Mutating a minibinder against the transcriptional regulator MraZ

The starting design is a 91-residue minibinder that rests its third and fourth helices against MraZ, a transcriptional regulator from the Bacteroidota/Chlorobiota group. All structures and outcomes here are computed, with a predicted score standing in for laboratory measurement.

Target sequence: MPFRRATRGACTVMAFKGQAEYSVDSKGRVAIPAKMRKSLSPAANETFTITRGFEDCIFLYPMDEWADIEEEIDELSMYDREVRNFVRLIMRWASEVSLDGQGRISIPNPLIDFAGLDDSALILGAFDHIEIWDPAQFDGYLNEQPDDYETLAESVMR

Starting design: MAEEEIERLRRLYEELRREIREARARGEDFEEVRRRVYRRLMGFTRGPRLFPFLFELALEGVPPENLFAALERLVGFVYRFLVRRIRRRAQ

Computed backbone of the complex, before any changes:
Amino acid sequence: MPFRRATRGACTVMAFKGQAEYSVDSKGRVAIPAKMRKSLSPAANETFTITRGFEDCIFLYPMDEWADIEEEIDELSMYDREVRNFVRLIMRWASEVSLDGQGRISIPNPLIDFAGLDDSALILGAFDHIEIWDPAQFDGYLNEQPDDYETLAESVMR
Amino acid sequence: MAEEEIERLRRLYEELRREIREARARGEDFEEVRRRVYRRLMGFTRGPRLFPFLFELALEGVPPENLFAALERLVGFVYRFLVRRIRRRAQ
Repeated sequence: MPFRRATRGACTVMAFKGQAEYSVDSKGRVAIPAKMRKSLSPAANETFTITRGFEDCIFLYPMDEWADIEEEIDELSMYDREVRNFVRLIMRWASEVSLDGQGRISIPNPLIDFAGLDDSALILGAFDHIEIWDPAQFDGYLNEQPDDYETLAESVMR
Repeated sequence: MAEEEIERLRRLYEELRREIREARARGEDFEEVRRRVYRRLMGFTRGPRLFPFLFELALEGVPPENLFAALERLVGFVYRFLVRRIRRRAQ
């Protein structure tokens, strides 16, 4: 499954796992758990692409993982309107953030607003990326949207 | 070989087109149809890593009356994109 292995170089990307809840400071900075930082490959250069999630959350992809997605975007024909809309939306939301000396990233204000973040954030490992949620919204999502994990995992893990 | 895979993909594509049109006629909830279509495509093959993003984002902002038509066009794009990838791998 493409999400389980890096396709660059000889390194296998370790999965992001676990969770932590941390404060978001007045500049929109949040810590990334040490175990997740340790799982970054050197190819990421401590840098992520940060973008919107599929729900009201934030996705944080190591730069080398996101590069694989960008290569696929480069293959797209821009003839179709829907494809152009997709590319504009993904490029509008995506930006780069790097870990600072305290292991924090700065979340751009549009993404703070999109995810409904206030003064705390739930940081979740999701294998090839990290998700950042408002804790109350995540709890609400789980109670309102029971996904069939086995069916979803089967389709992704083929 | 590649032509067998393309033929299976073509049949899936025709099935999805029919399903989208029938679901529209039945007045089904669009998000349920979109997720079902996506699941069937992902069940066929390991899709590119961009496909989850494509299916979640490509139709954002489309007026409700146009959503089913836009989904059908998106499925058509995915079909053509996958046929091209299959043919490139075979060369």

The binder's helix 3 sets F53 among the target's F54, F59, Y61, W66 and other hydrophobic residues, while helix 4 lays F77 and F81 against target L76. Salt bridges join binder R49 to target E65, D68 and D128, and binder E60, R73 and R80 to target R52, E82 and D80, respectively. Each round mutates the running best, initially this design.

1. What does F77K do in helix 4? The variant is far inferior by the score and is dropped. The phenylalanine lies against target L76, D80 and V83, whereas the lysine variant cannot be placed reliably. A charge is probably costly on this partly hydrophobic patch.

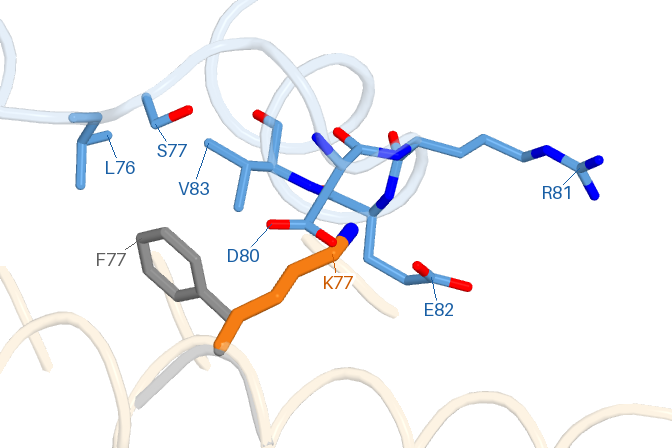
F77K overlaid on the earlier pose, with the old side chain gray, the new one orange and target residues, including L76, D80 and V83, blue. Throughout, dashed lines are the polar contacts of just the one model drawn; the text follows the consensus of the predictions, so the two can differ.

2. How do G43D in helix 2 and L50Y in helix 3 fare together? By the score they are far inferior, and neither is kept. Binder G43 has no stable partner, but L50 touches target E72 and I73 and makes a backbone hydrogen bond to E72. The variant's position is uncertain. Tyrosine may be too bulky, though either mutation could be responsible.

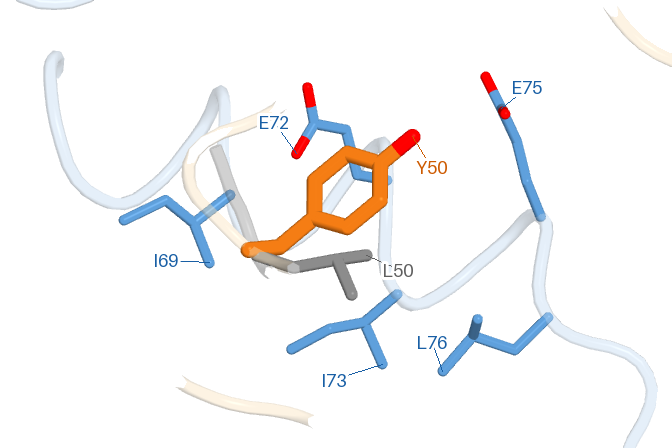
L50Y superimposed on the earlier pose, near target E72, I73 and L76.

3. What follows from F81W in helix 4? This design is superior by the score and becomes the running best. Phenylalanine touches only target L76; tryptophan keeps that contact, reaches E72 and hydrogen-bonds to E75, although binder P48 leaves target E72. A large ring with an NH donor seems suited to this mixed hydrophobic and acidic surface.

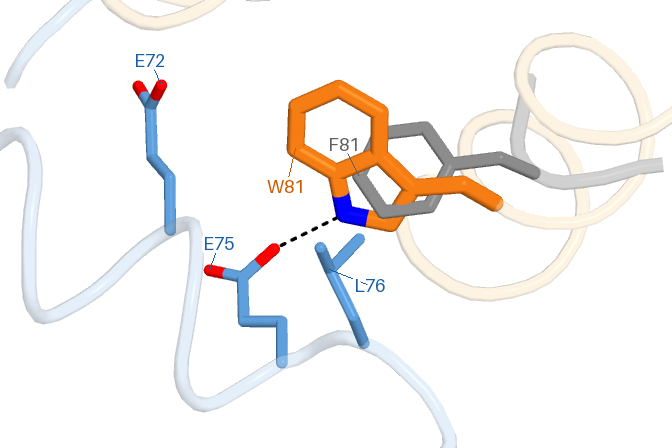
F81W beside target E72, E75 and L76.

4. What happens with F53W and L54M in helix 3? The pair is superior by the score, and both carry forward. Tryptophan retains the target's F54, F59, Y61 and W66, trading I69 for T51, F86 and I90. Methionine, like leucine, rests on target F86. Fuller occupation of the aromatic pocket is a plausible cause, but the two effects are not separated.

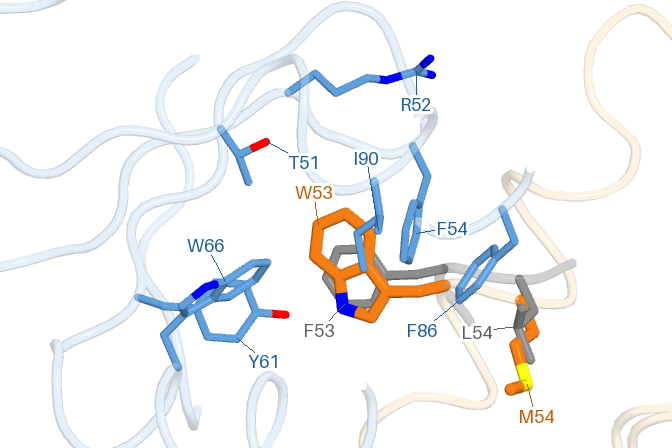
F53W and L54M among target T51, F54, Y61, W66, F86 and I90.

5. How does M54G compare? It proves far inferior by the score, so methionine stays. Glycine only grazes target F86, which methionine covers, and binder W53 loses F86 too. Removing the side chain probably leaves a cavity and loosens the helix, outweighing new contacts from helix 4.

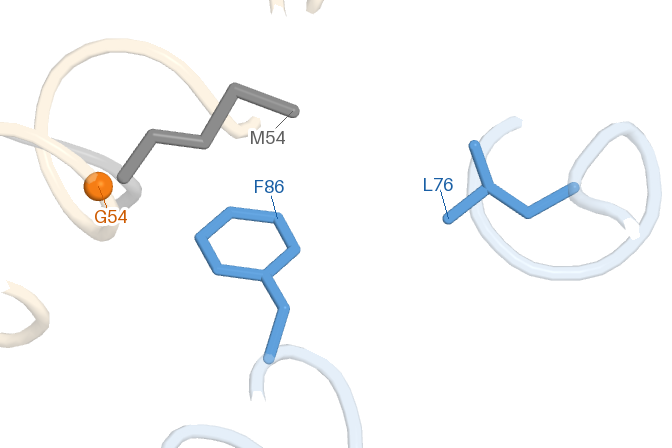
M54G next to target L76 and F86.

6. What is the effect of R49S, in the loop before helix 3? The result is far inferior by the score and is set aside. Arginine forms salt bridges with target E65, D68 and D128 and a backbone hydrogen bond to E72. Serine merely brushes I69 and E72, apparently lacking the reach and charge for this acidic cluster.

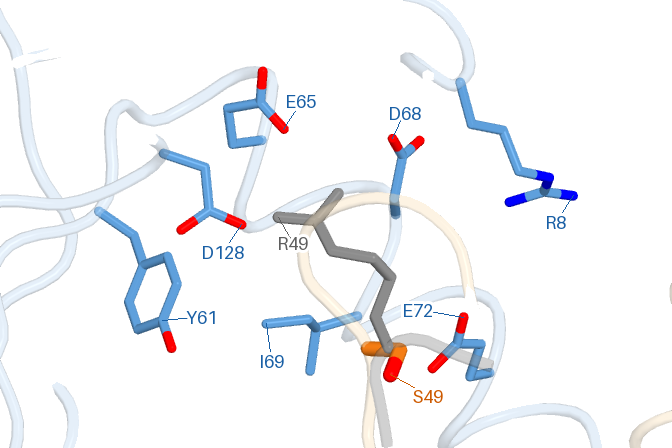
R49S with target E65, D68, I69, E72 and D128.

7. Where does W53I leave the design? It is inferior by the score, and tryptophan remains. Isoleucine holds target F54 and I90 and picks up I69, but gives up T51, F59, Y61, W66 and F86. The pocket appears to reward a broad ring over a small, branched hydrophobic group.

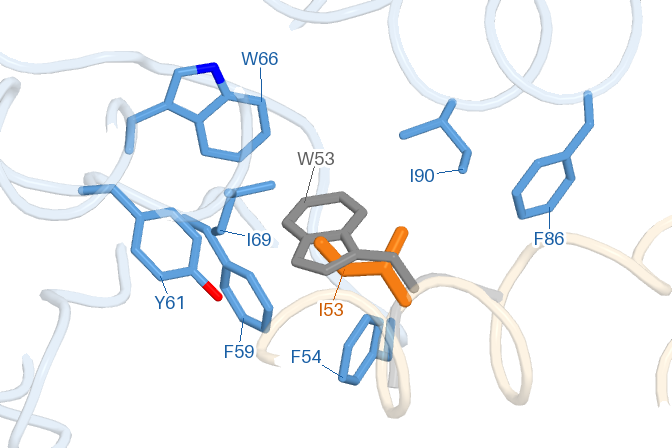
W53I among target F54, F59, Y61, W66, I69 and I90.

8. What comes of R88K in helix 4? The two designs are about level by the score, and the running best keeps arginine. Its salt bridge to target E75 disappears and lysine finds no lasting partner, suggesting that this bridge contributes little.

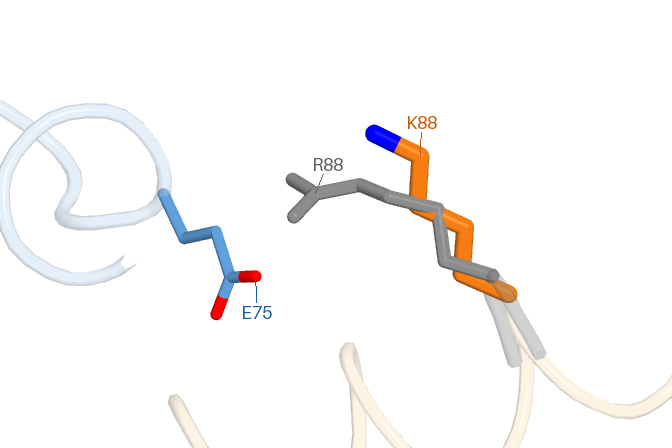
R88K near target E75.

9. How does R85I, one turn earlier, perform? The score rates it inferior, so it is not adopted. Salt bridges to target E72 and E75 give way to a contact with target F3, and binder W81 loses its hydrogen bond to target E75. The hydrophobic contact seems a poor exchange for charge pairing.

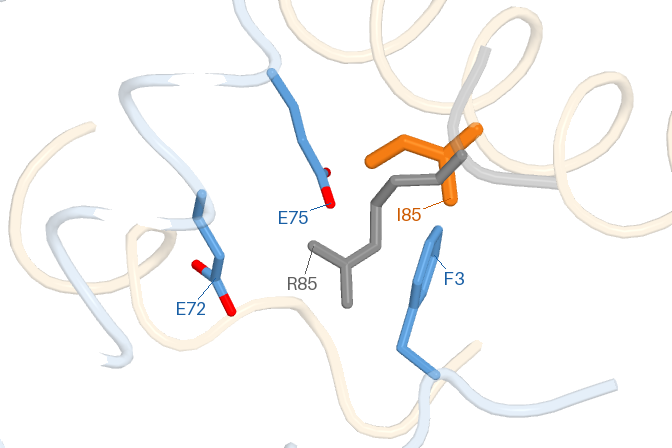
R85I with target F3, E72 and E75.

10. What about R85Y? This variant is far inferior by the score, leaving arginine in place. Tyrosine replaces the bridges to target E72 and E75 with no persistent contact, and binder W81 also parts from target E75. Both replacements point to a need for positive charge, though the contacts do not fully explain why tyrosine costs more.

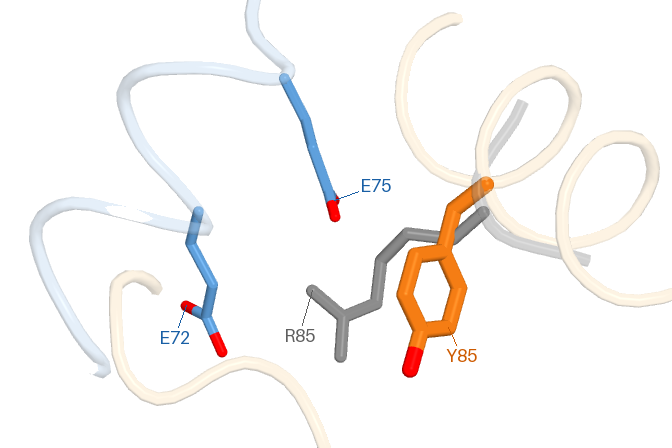
R85Y beside target E72 and E75.

11. What does F77M bring? It gives a new running best, superior by the score. By this stage phenylalanine touches only target V83, whereas methionine reaches E82, V83 and F86. Elsewhere, binder L57 and R73 settle against target R52 and E82, respectively, while binder R88 loses its salt bridge. A flexible, uncharged chain may follow this surface better than a rigid ring.

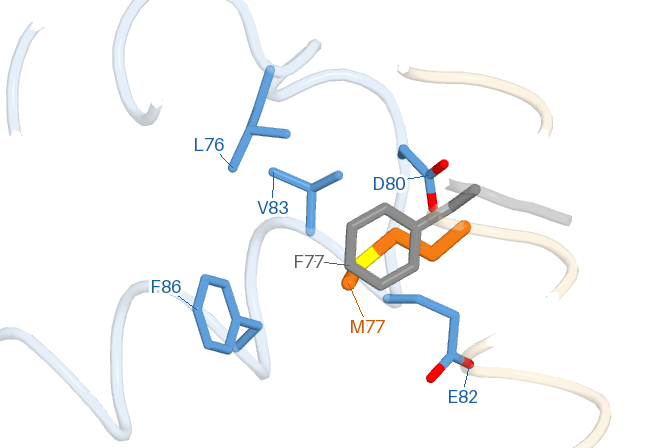
F77M near target E82, V83 and F86.

12. How does the design respond to A58L in helix 3? By the score it is superior, and leucine joins the running best. Alanine scarcely reaches target F86 and L89. Leucine sits against F86 as binder M77 lets go of it, and neighbouring L57 gains target L89 and I90. The extra bulk probably fills a gap in the hydrophobic face.

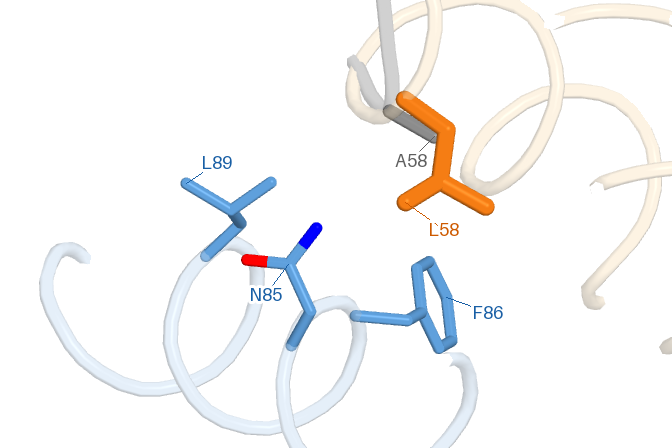
A58L with target N85, F86 and L89.

13. What results from combining R73K and W81M in helix 4? The combination is inferior by the score and is discarded. Lysine loses arginine's salt bridge to target E82. Methionine keeps target L76 but forfeits tryptophan's contacts with E72 and E75, including the hydrogen bond. Either loss, or both, could account for the decline.

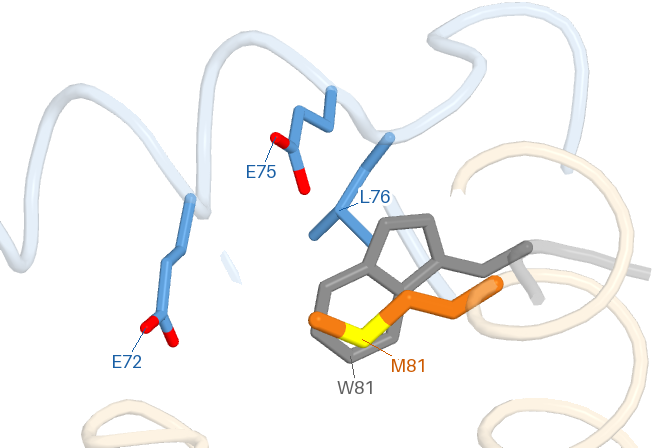
W81M beside target E72, E75 and L76.

14. Where does R49K stand? It is roughly equal by the score, and arginine is retained. Lysine loses target D128 but preserves the bridges to E65 and D68 and the backbone hydrogen bond to E72. Taken with R49S, this suggests that a long, positive side chain is what counts.

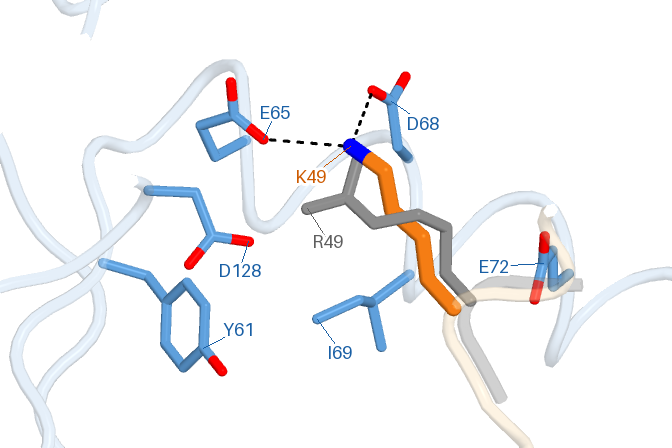
R49K with target E65, D68, E72 and D128.

15. What do R35H in helix 2 and L50K do together? They yield a design far inferior by the score, and neither carries forward. Binder R35 has no regular contact, while L50 now nestles among target E72, I73, L76 and F86. No dependable placement emerges for the variant. Burying a charge is a likely cause, but as in round 2, the leucine is not mutated alone.

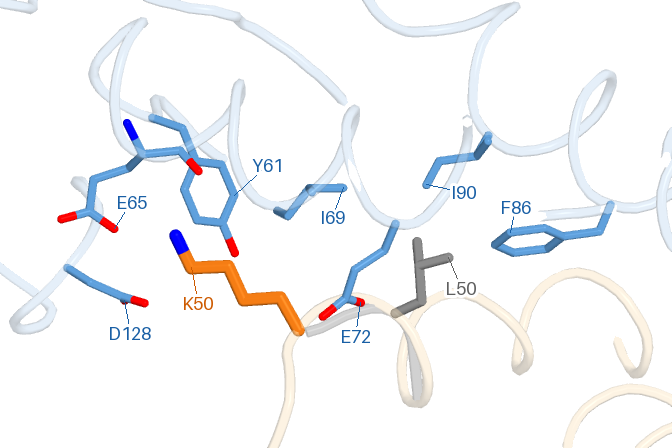
L50K overlaid on the earlier pose, near target I69, E72, F86 and I90.

16. How does M77R turn out? Far inferior by the score, it leaves the running best unchanged. Arginine forms salt bridges with target D80 and E82 but abandons V83, and binder R73 loses its own bridge to target E82. Together with F77K, this implies that the position suits a nonpolar side chain despite the nearby acids.

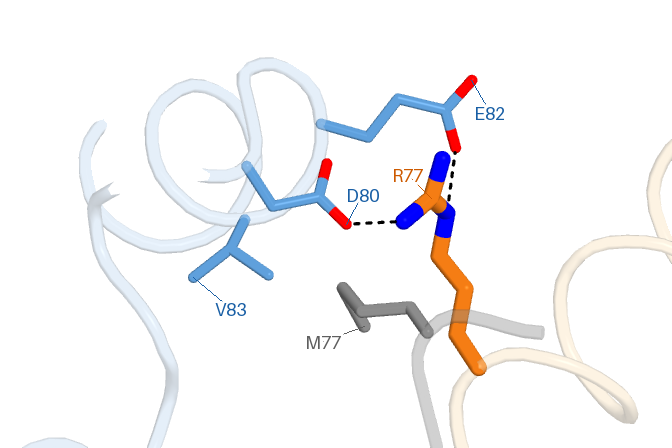
M77R beside target D80, E82 and V83.

The overall best is the design from round 12, carrying F53W, L54M, A58L, F77M and F81W. It is far superior to the start by the score, and its interface is predicted with confidence.

Final design: MAEEEIERLRRLYEELRREIREARARGEDFEEVRRRVYRRLMGFTRGPRLFPWMFELLLEGVPPENLFAALERLVGMVYRWLVRRIRRRAQ

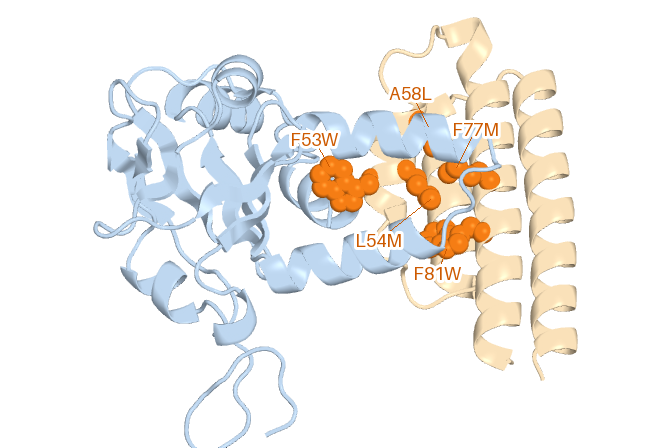
The whole final complex, with MraZ pale blue, the binder pale orange and the side chains that differ from the start as orange spheres.

Against MraZ, the predictions favor a well-filled hydrophobic centre bordered by charge pairs. On the binder, that means tryptophan at 53 for the aromatic pocket, methionine at 54 and leucine at 58 against target F86, and probably leucine at 50. Helix 4 does best with methionine at 77 against target V83 and tryptophan at 81, hydrogen-bonded to target E75.

At the border, they favor arginine or lysine at binder position 49 for target E65 and D68, and arginine at binder position 85 for target E72 and E75. Binder position 88 tolerates lysine. The binder changes they disfavor are shrinking 53 or 54, removing the charge at 49 or 85, and placing a positive charge at 77, even where it makes new salt bridges.